Student: Which surface of the target, a 2'-5' RNA ligase family protein from Nocardioidaceae, does this 73-residue minibinder cover?

The target is: MSGSHAPRIVTGSTTVPQVDSAPVPAAASNLPMTGIIVPVREAETLVRARMLQVTPELLPQDRSLVAHITLLAPFHPESDVDDAIVEHLAGFFAEVTPFGFELTELCEFPRGITYLAPEPASTFRRLTAELHRQFPEFPPYGGEFDDIVPHLTVPLTPGETTDDLRTALGSMLPIHAFAREALLVHAEEGATHVIATFPFGTTAA

The starting binder is: SKPMELRVKVLKQSYQALVNDESDEKIRALLDELFDIFEDNLDEAAIYLAQHPEEQALFFEVNKLAFERLKDQ

Co-folded model of the target and the binder:
Amino acid sequence: MSGSHAPRIVTGSTTVPQVDSAPVPAAASNLPMTGIIVPVREAETLVRARMLQVTPELLPQDRSLVAHITLLAPFHPESDVDDAIVEHLAGFFAEVTPFGFELTELCEFPRGITYLAPEPASTFRRLTAELHRQFPEFPPYGGEFDDIVPHLTVPLTPGETTDDLRTALGSMLPIHAFAREALLVHAEEGATHVIATFPFGTTAA
Amino acid sequence: SKPMELRVKVLKQSYQALVNDESDEKIRALLDELFDIFEDNLDEAAIYLAQHPEEQALFFEVNKLAFERLKDQ
């Protein structure tokens, strides 16, 4: 009996935009690691409630925020972070002008990781590219992907679809937010914490 | 919880009072009040708002107001 394989239907998602060549999430399976992030306090209650259900072991041991957009990860292991690295990052972010942005659209990476896309994305891309140029041994995503896709992960709860989450977000979008600081964070199950805080705009732009 | 309900009610009253007198100073104070609710217990605030979608919508309206009025500052 000859078997025939129906071709797998390649679906373009009409409900979720996708980036063809850049599956990019910071995966929890790559922990422990450090990263440089922008906290987004305006999305905090949305993200935190969902993390409490899905990955409570990754919630910070301090009172730090969990809603964020990653600028660069992985970075130096915490044991390697010294005053020179902290001063370098402080000088870098002091020259960044605080800026407003919107979280406009729920999107999905190929592995089913759901996120809100910031608009404009270009400011976040520039910050990542500048950080990588200054720390060339730490390519974004470990160098596995060609594209940088700025994003704020919003976890699906058990049994929830992307369409369910889009409906639940409804009129909450766009979420209006400000980027005013970056954080250096150590992410580890049961030990996630902020290493250092870097306010934007402490020097003239 | 009852303390969270009360704090959100006070925030709502502060927001409603802006209808007659929007100033950047009062909008900053409202935004500060909003985020002060989270400072003592982020988990409780997140759980409460997830269970009360109309109150969560208020938080996003406050954020929108602050964005529109303060984005140039």

Tutor: It covers a helical patch rich in charged residues, along with neighboring strands and loops. Binder helices 2 and 3 lie mainly on the helical patch, while helix 4 reaches the strands. Structures and outcomes here are computed, with each effect judged by a prediction model's score for the interface and nothing measured in a lab.

Student: Taking the best design so far as the template, what does L42->P in helix 3 do?

Tutor: It is about level by the score, so the template stays. Leucine touches target R48 and L65, whereas proline keeps only R48. That L65 contact seems dispensable here.

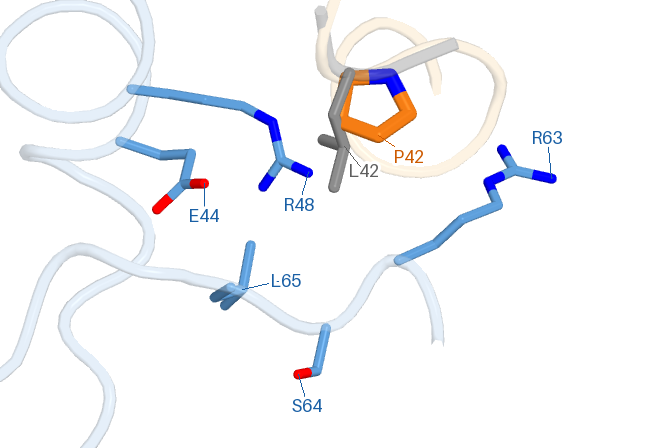
L42->P is shown near target R48 and L65, with the old side chain gray, the new one orange and target residues blue. Throughout, dashed lines are the polar contacts of just the one model drawn; the text goes by what most predictions agree on, which may be fewer bonds.

Student: And K71->M in helix 4?

Tutor: The score is essentially unchanged, and K71 stays. Lysine only grazes target F178. Methionine rests against that ring, but the closer contact brings no evident benefit.

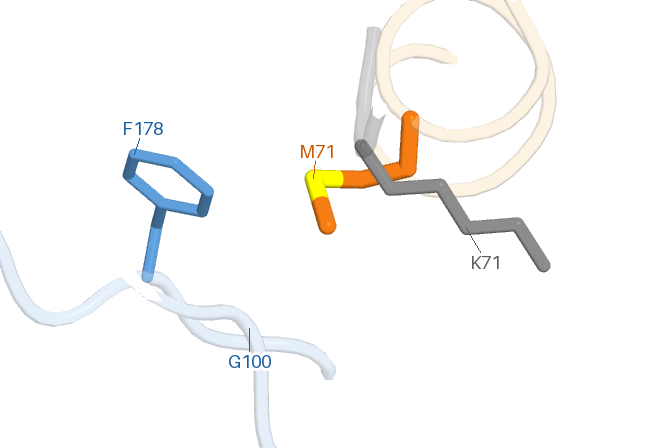
K71->M is shown with target G100 and F178.

Student: What about N63->R/F67->Q, both in helix 4?

Tutor: That design is far inferior by the score. In the template, N63 meets target E42, and F67 lies across target G100, H176, A177 and F178. The variant cannot be placed reliably on the target. Losing the ring may matter, but the two mutations' effects cannot be separated.

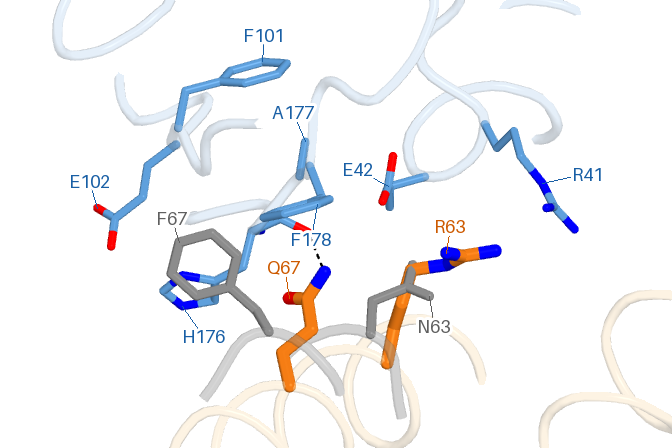
N63->R/F67->Q is shown with target R41, E42, H176 and F178.

Student: How does Q56->V in helix 4 fare?

Tutor: By the score, it is greatly inferior. Glutamine sits against target M172, while the valine design has no dependable modelled arrangement. Valine's branching near the backbone suits helices poorly, which is one possible cause.

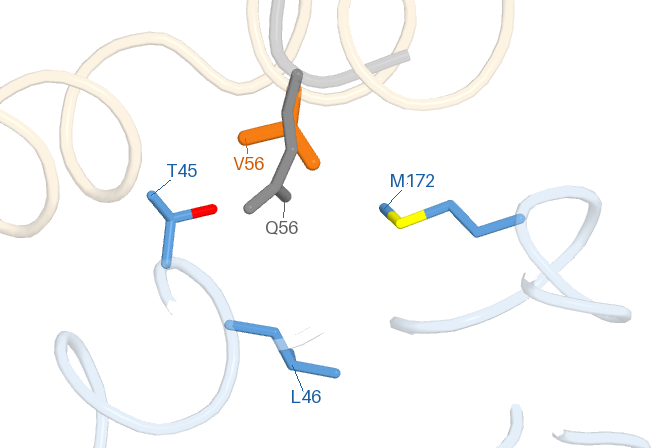
Q56->V is shown with target T45, L46 and M172.

Student: What happens with A46->Y in helix 3?

Tutor: It is inferior by a wide margin. Alanine nestles among target T45, R48 and A49, and with tyrosine the binder's placement becomes uncertain. The space probably cannot hold a large ring.

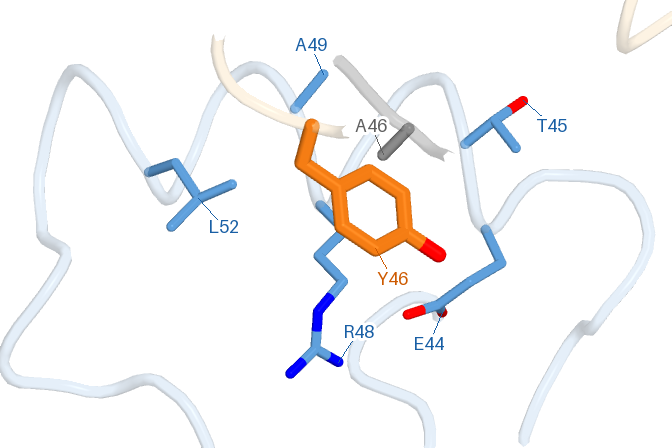
A46->Y is shown with target T45, R48 and A49.

Student: And L70->F in helix 4?

Tutor: This design is far superior by the score and becomes the template. Leucine has no consistent target contact, and phenylalanine only brushes target F178. However, binder F67 now also reaches target F101 and E102, so the new ring may help by settling its neighbor onto the strands.

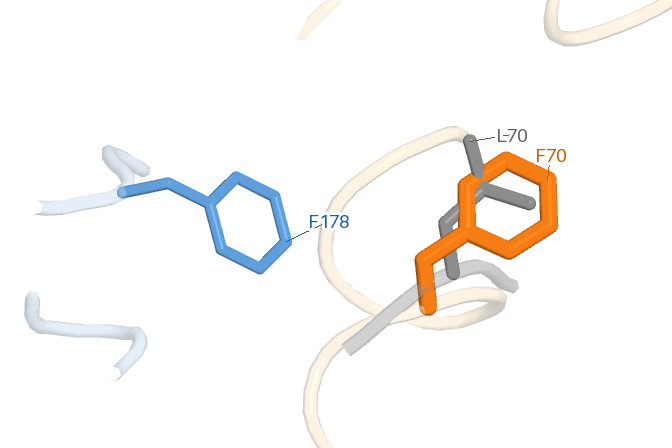
L70->F is shown with target F178.

Student: What does F35->M/A66->L do, in helices 2 and 4?

Tutor: The score rates it far inferior. F35 touches target R41 and E42, but methionine retains only R41. A66 skims target F178, which leucine does not steadily reach. Binder F38 trades target T45 for L65, binder L42 picks up target E44, and binder F67 loses target F101 and E102. This suggests a shifted binder, though neither mutation can be singled out.

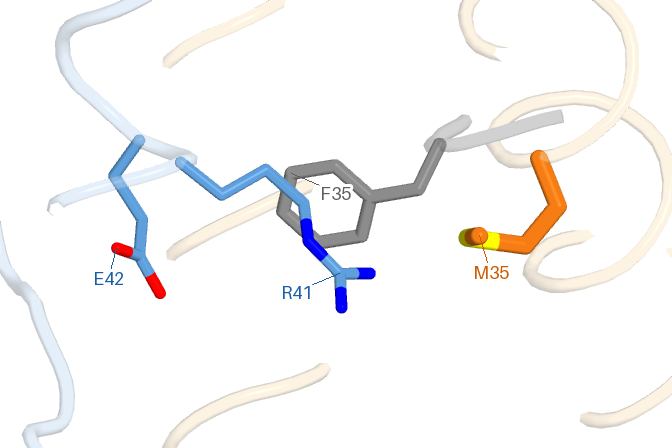
F35->M is shown with target R41 and E42.

Student: How about K64->Y in helix 4?

Tutor: It comes out much inferior by the score. Both side chains lie against target H176, but binder F67 loses target E102. A stiff ring here may disturb the fit one helical turn away.

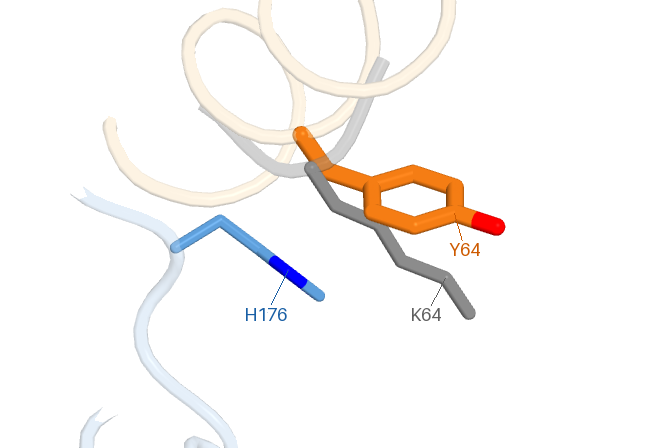
K64->Y is shown with target H176.

Student: And A46->H?

Tutor: Histidine is far inferior by the score. Alanine's fit against target T45, R48 and A49 gives way to an unreliable placement. As with tyrosine, crowding is the likely reason.

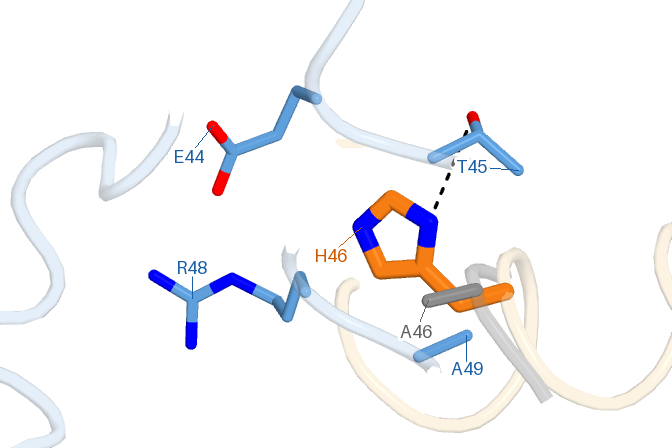
A46->H is shown with target T45, R48 and A49.

Student: What does F67->Q do on its own?

Tutor: The design is inferior by the score. Phenylalanine covers target G100, F101, E102, H176 and F178. Glutamine rests only on H176, hydrogen bonding to it and to the backbone of target F101 and A177. Those bonds apparently cannot replace a broad aromatic face.

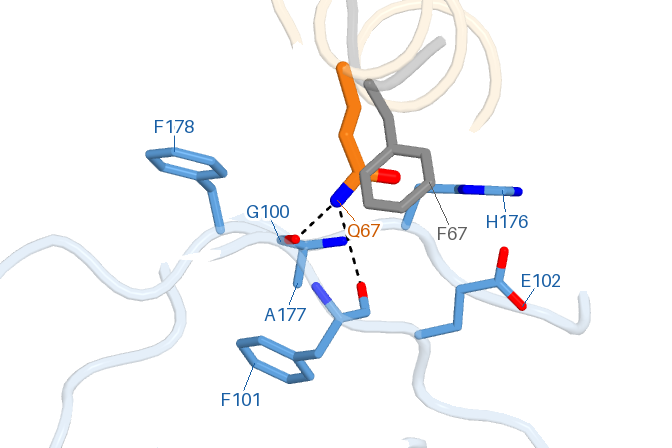
F67->Q is shown with target F101, H176 and A177.

Student: What about L42->K/F67->N?

Tutor: By the score, that pair is inferior to a large degree. Lysine keeps leucine's contact with target R48, loses L65 and hydrogen bonds to the backbone of target R63, bringing two positive charges close. Asparagine gives up the ring's strand contacts for a hydrogen bond to target E42, and binder F38 gains target L65. Repulsion and lost packing could both contribute.

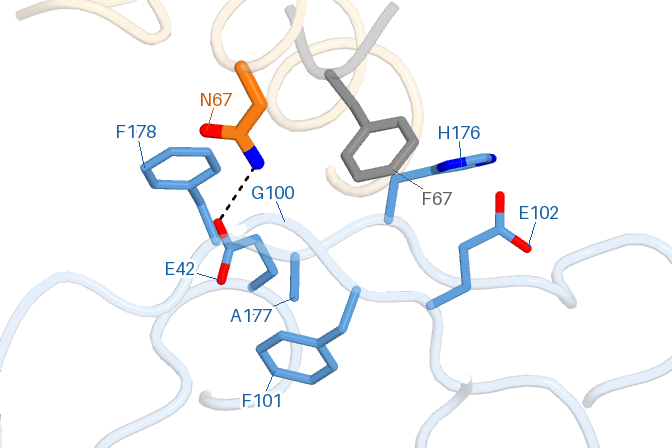
F67->N is shown with target E42, H176 and F178.

Student: How does R7->Y/F67->Y fare, in helices 1 and 4?

Tutor: It is superior by the score, and both mutations join the template. Position 7 has no lasting target contact before or after. Y67 preserves phenylalanine's contacts and adds a hydrogen bond to target E102, while binder F70 now sits against target F178. Tyrosine's hydroxyl is a plausible explanation, but its effect is not isolated from R7->Y.

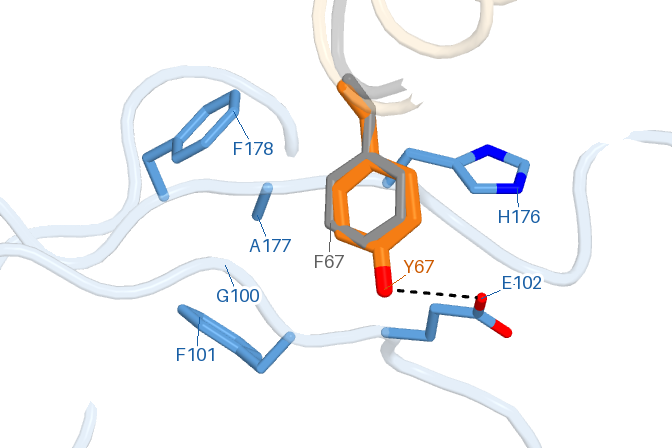
F67->Y is shown with target F101, E102, H176 and F178.

Student: And I47->L/N63->Y, in helices 3 and 4?

Tutor: The result is far inferior by the score. Leucine adds target A49 to isoleucine's L52 contact, and tyrosine adds target R41 to asparagine's E42 contact. Binder E39 gains a salt bridge to target R41, and binder F59 meets target T45. Yet binder Y67 loses target F101 and E102, hydrogen bond included, which may outweigh those additions.

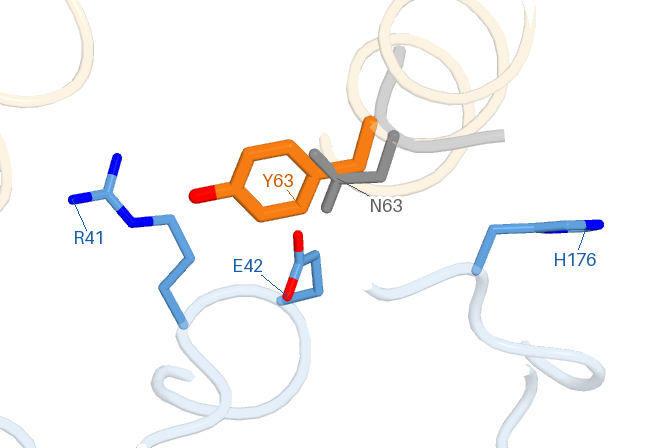
N63->Y is shown with target R41, E42 and H176.

Student: What does E39->D in helix 2 do?

Tutor: It leaves the design greatly inferior by the score. In this template, glutamate lies against target L65, whereas the shorter aspartate forms a salt bridge with target R41. Binder Y67 loses its hydrogen bond to target E102, and binder F70 loses its packing against target F178. The new pairing may draw the binder away from the strands.

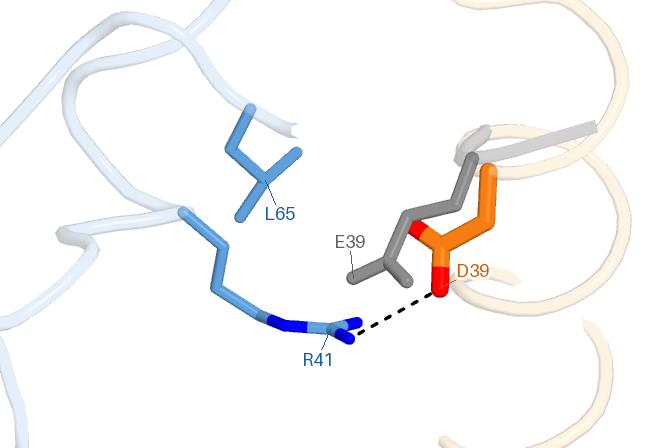
E39->D is shown with target R41 and L65.

Student: How about F35->L/N63->D?

Tutor: On the score, it is far inferior. Leucine keeps the contact with target R41. Aspartate stays against target E42, a like charge, and adds a salt bridge to R41. Binder Y67 loses target F101 and E102, along with its hydrogen bond. That loss may explain the drop, and either mutation could be responsible.

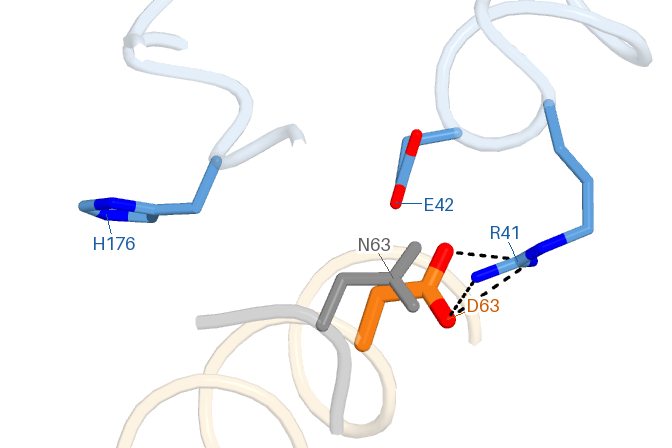
N63->D is shown with target R41, E42 and H176.

Student: And F35->V/L49->I, in helices 2 and 3?

Tutor: This one is inferior by the score. Binder position 35 still touches target R41, and position 49 still touches target T45. Binder E39 gains a salt bridge to R41, and binder F59 reaches T45. However, the bond from binder Y67 to target E102 and the packing of binder F70 against target F178 disappear. The pair may subtly tilt the binder.

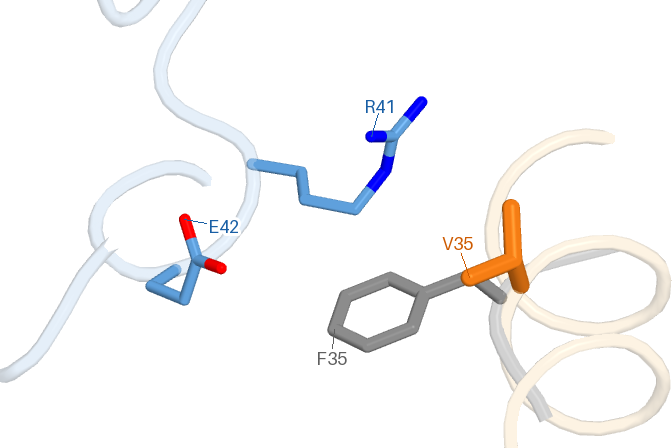
F35->V is shown with target R41 and E42.

Student: Which design ranks highest overall?

Tutor: The one carrying R7->Y/F67->Y/L70->F, which is far superior to the start by the score and has a confidently predicted interface.

Its sequence is: SKPMELYVKVLKQSYQALVNDESDEKIRALLDELFDIFEDNLDEAAIYLAQHPEEQALFFEVNKLAYERFKDQ

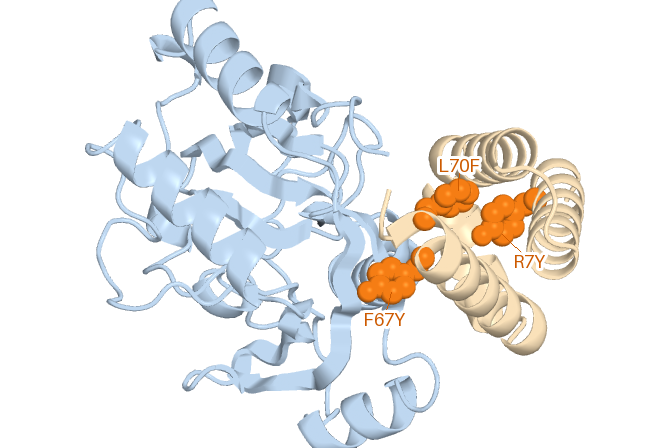
The whole final complex is shown with the target pale blue, the binder pale orange and side chains that differ from the start as orange spheres.

Student: What does this target want from a binder?

Tutor: On the target's strands, the predictions favor an aromatic ring at binder position 67, spanning target G100, F101, E102, H176 and F178. The top design uses tyrosine, which also hydrogen bonds to E102. Phenylalanine at binder position 70, beside target F178, has the clearest support as a single mutation. Nearby, binder K64 meets target H176, and binder F60 covers target M172 and I175.

On the helical patch, they favor a small residue, alanine, at binder position 46. Around it, the top design sets hydrophobic F35, F38, I47 and L49 against target R41, E44, T45 and L52. Binder D43 forms a salt bridge with target R48, and binder N63 touches target E42. None of these surrounding residues is varied alone, so their requirements are less certain. Binder positions 42 and 71 tolerate proline and methionine, respectively.

The predictions disfavor rings at binder position 46, valine at 56, tyrosine at 64, aspartate at 39 and amide side chains at 67. They also argue against gaining salt bridges to target R41 at the expense of the aromatic contacts and hydrogen bond on the strands.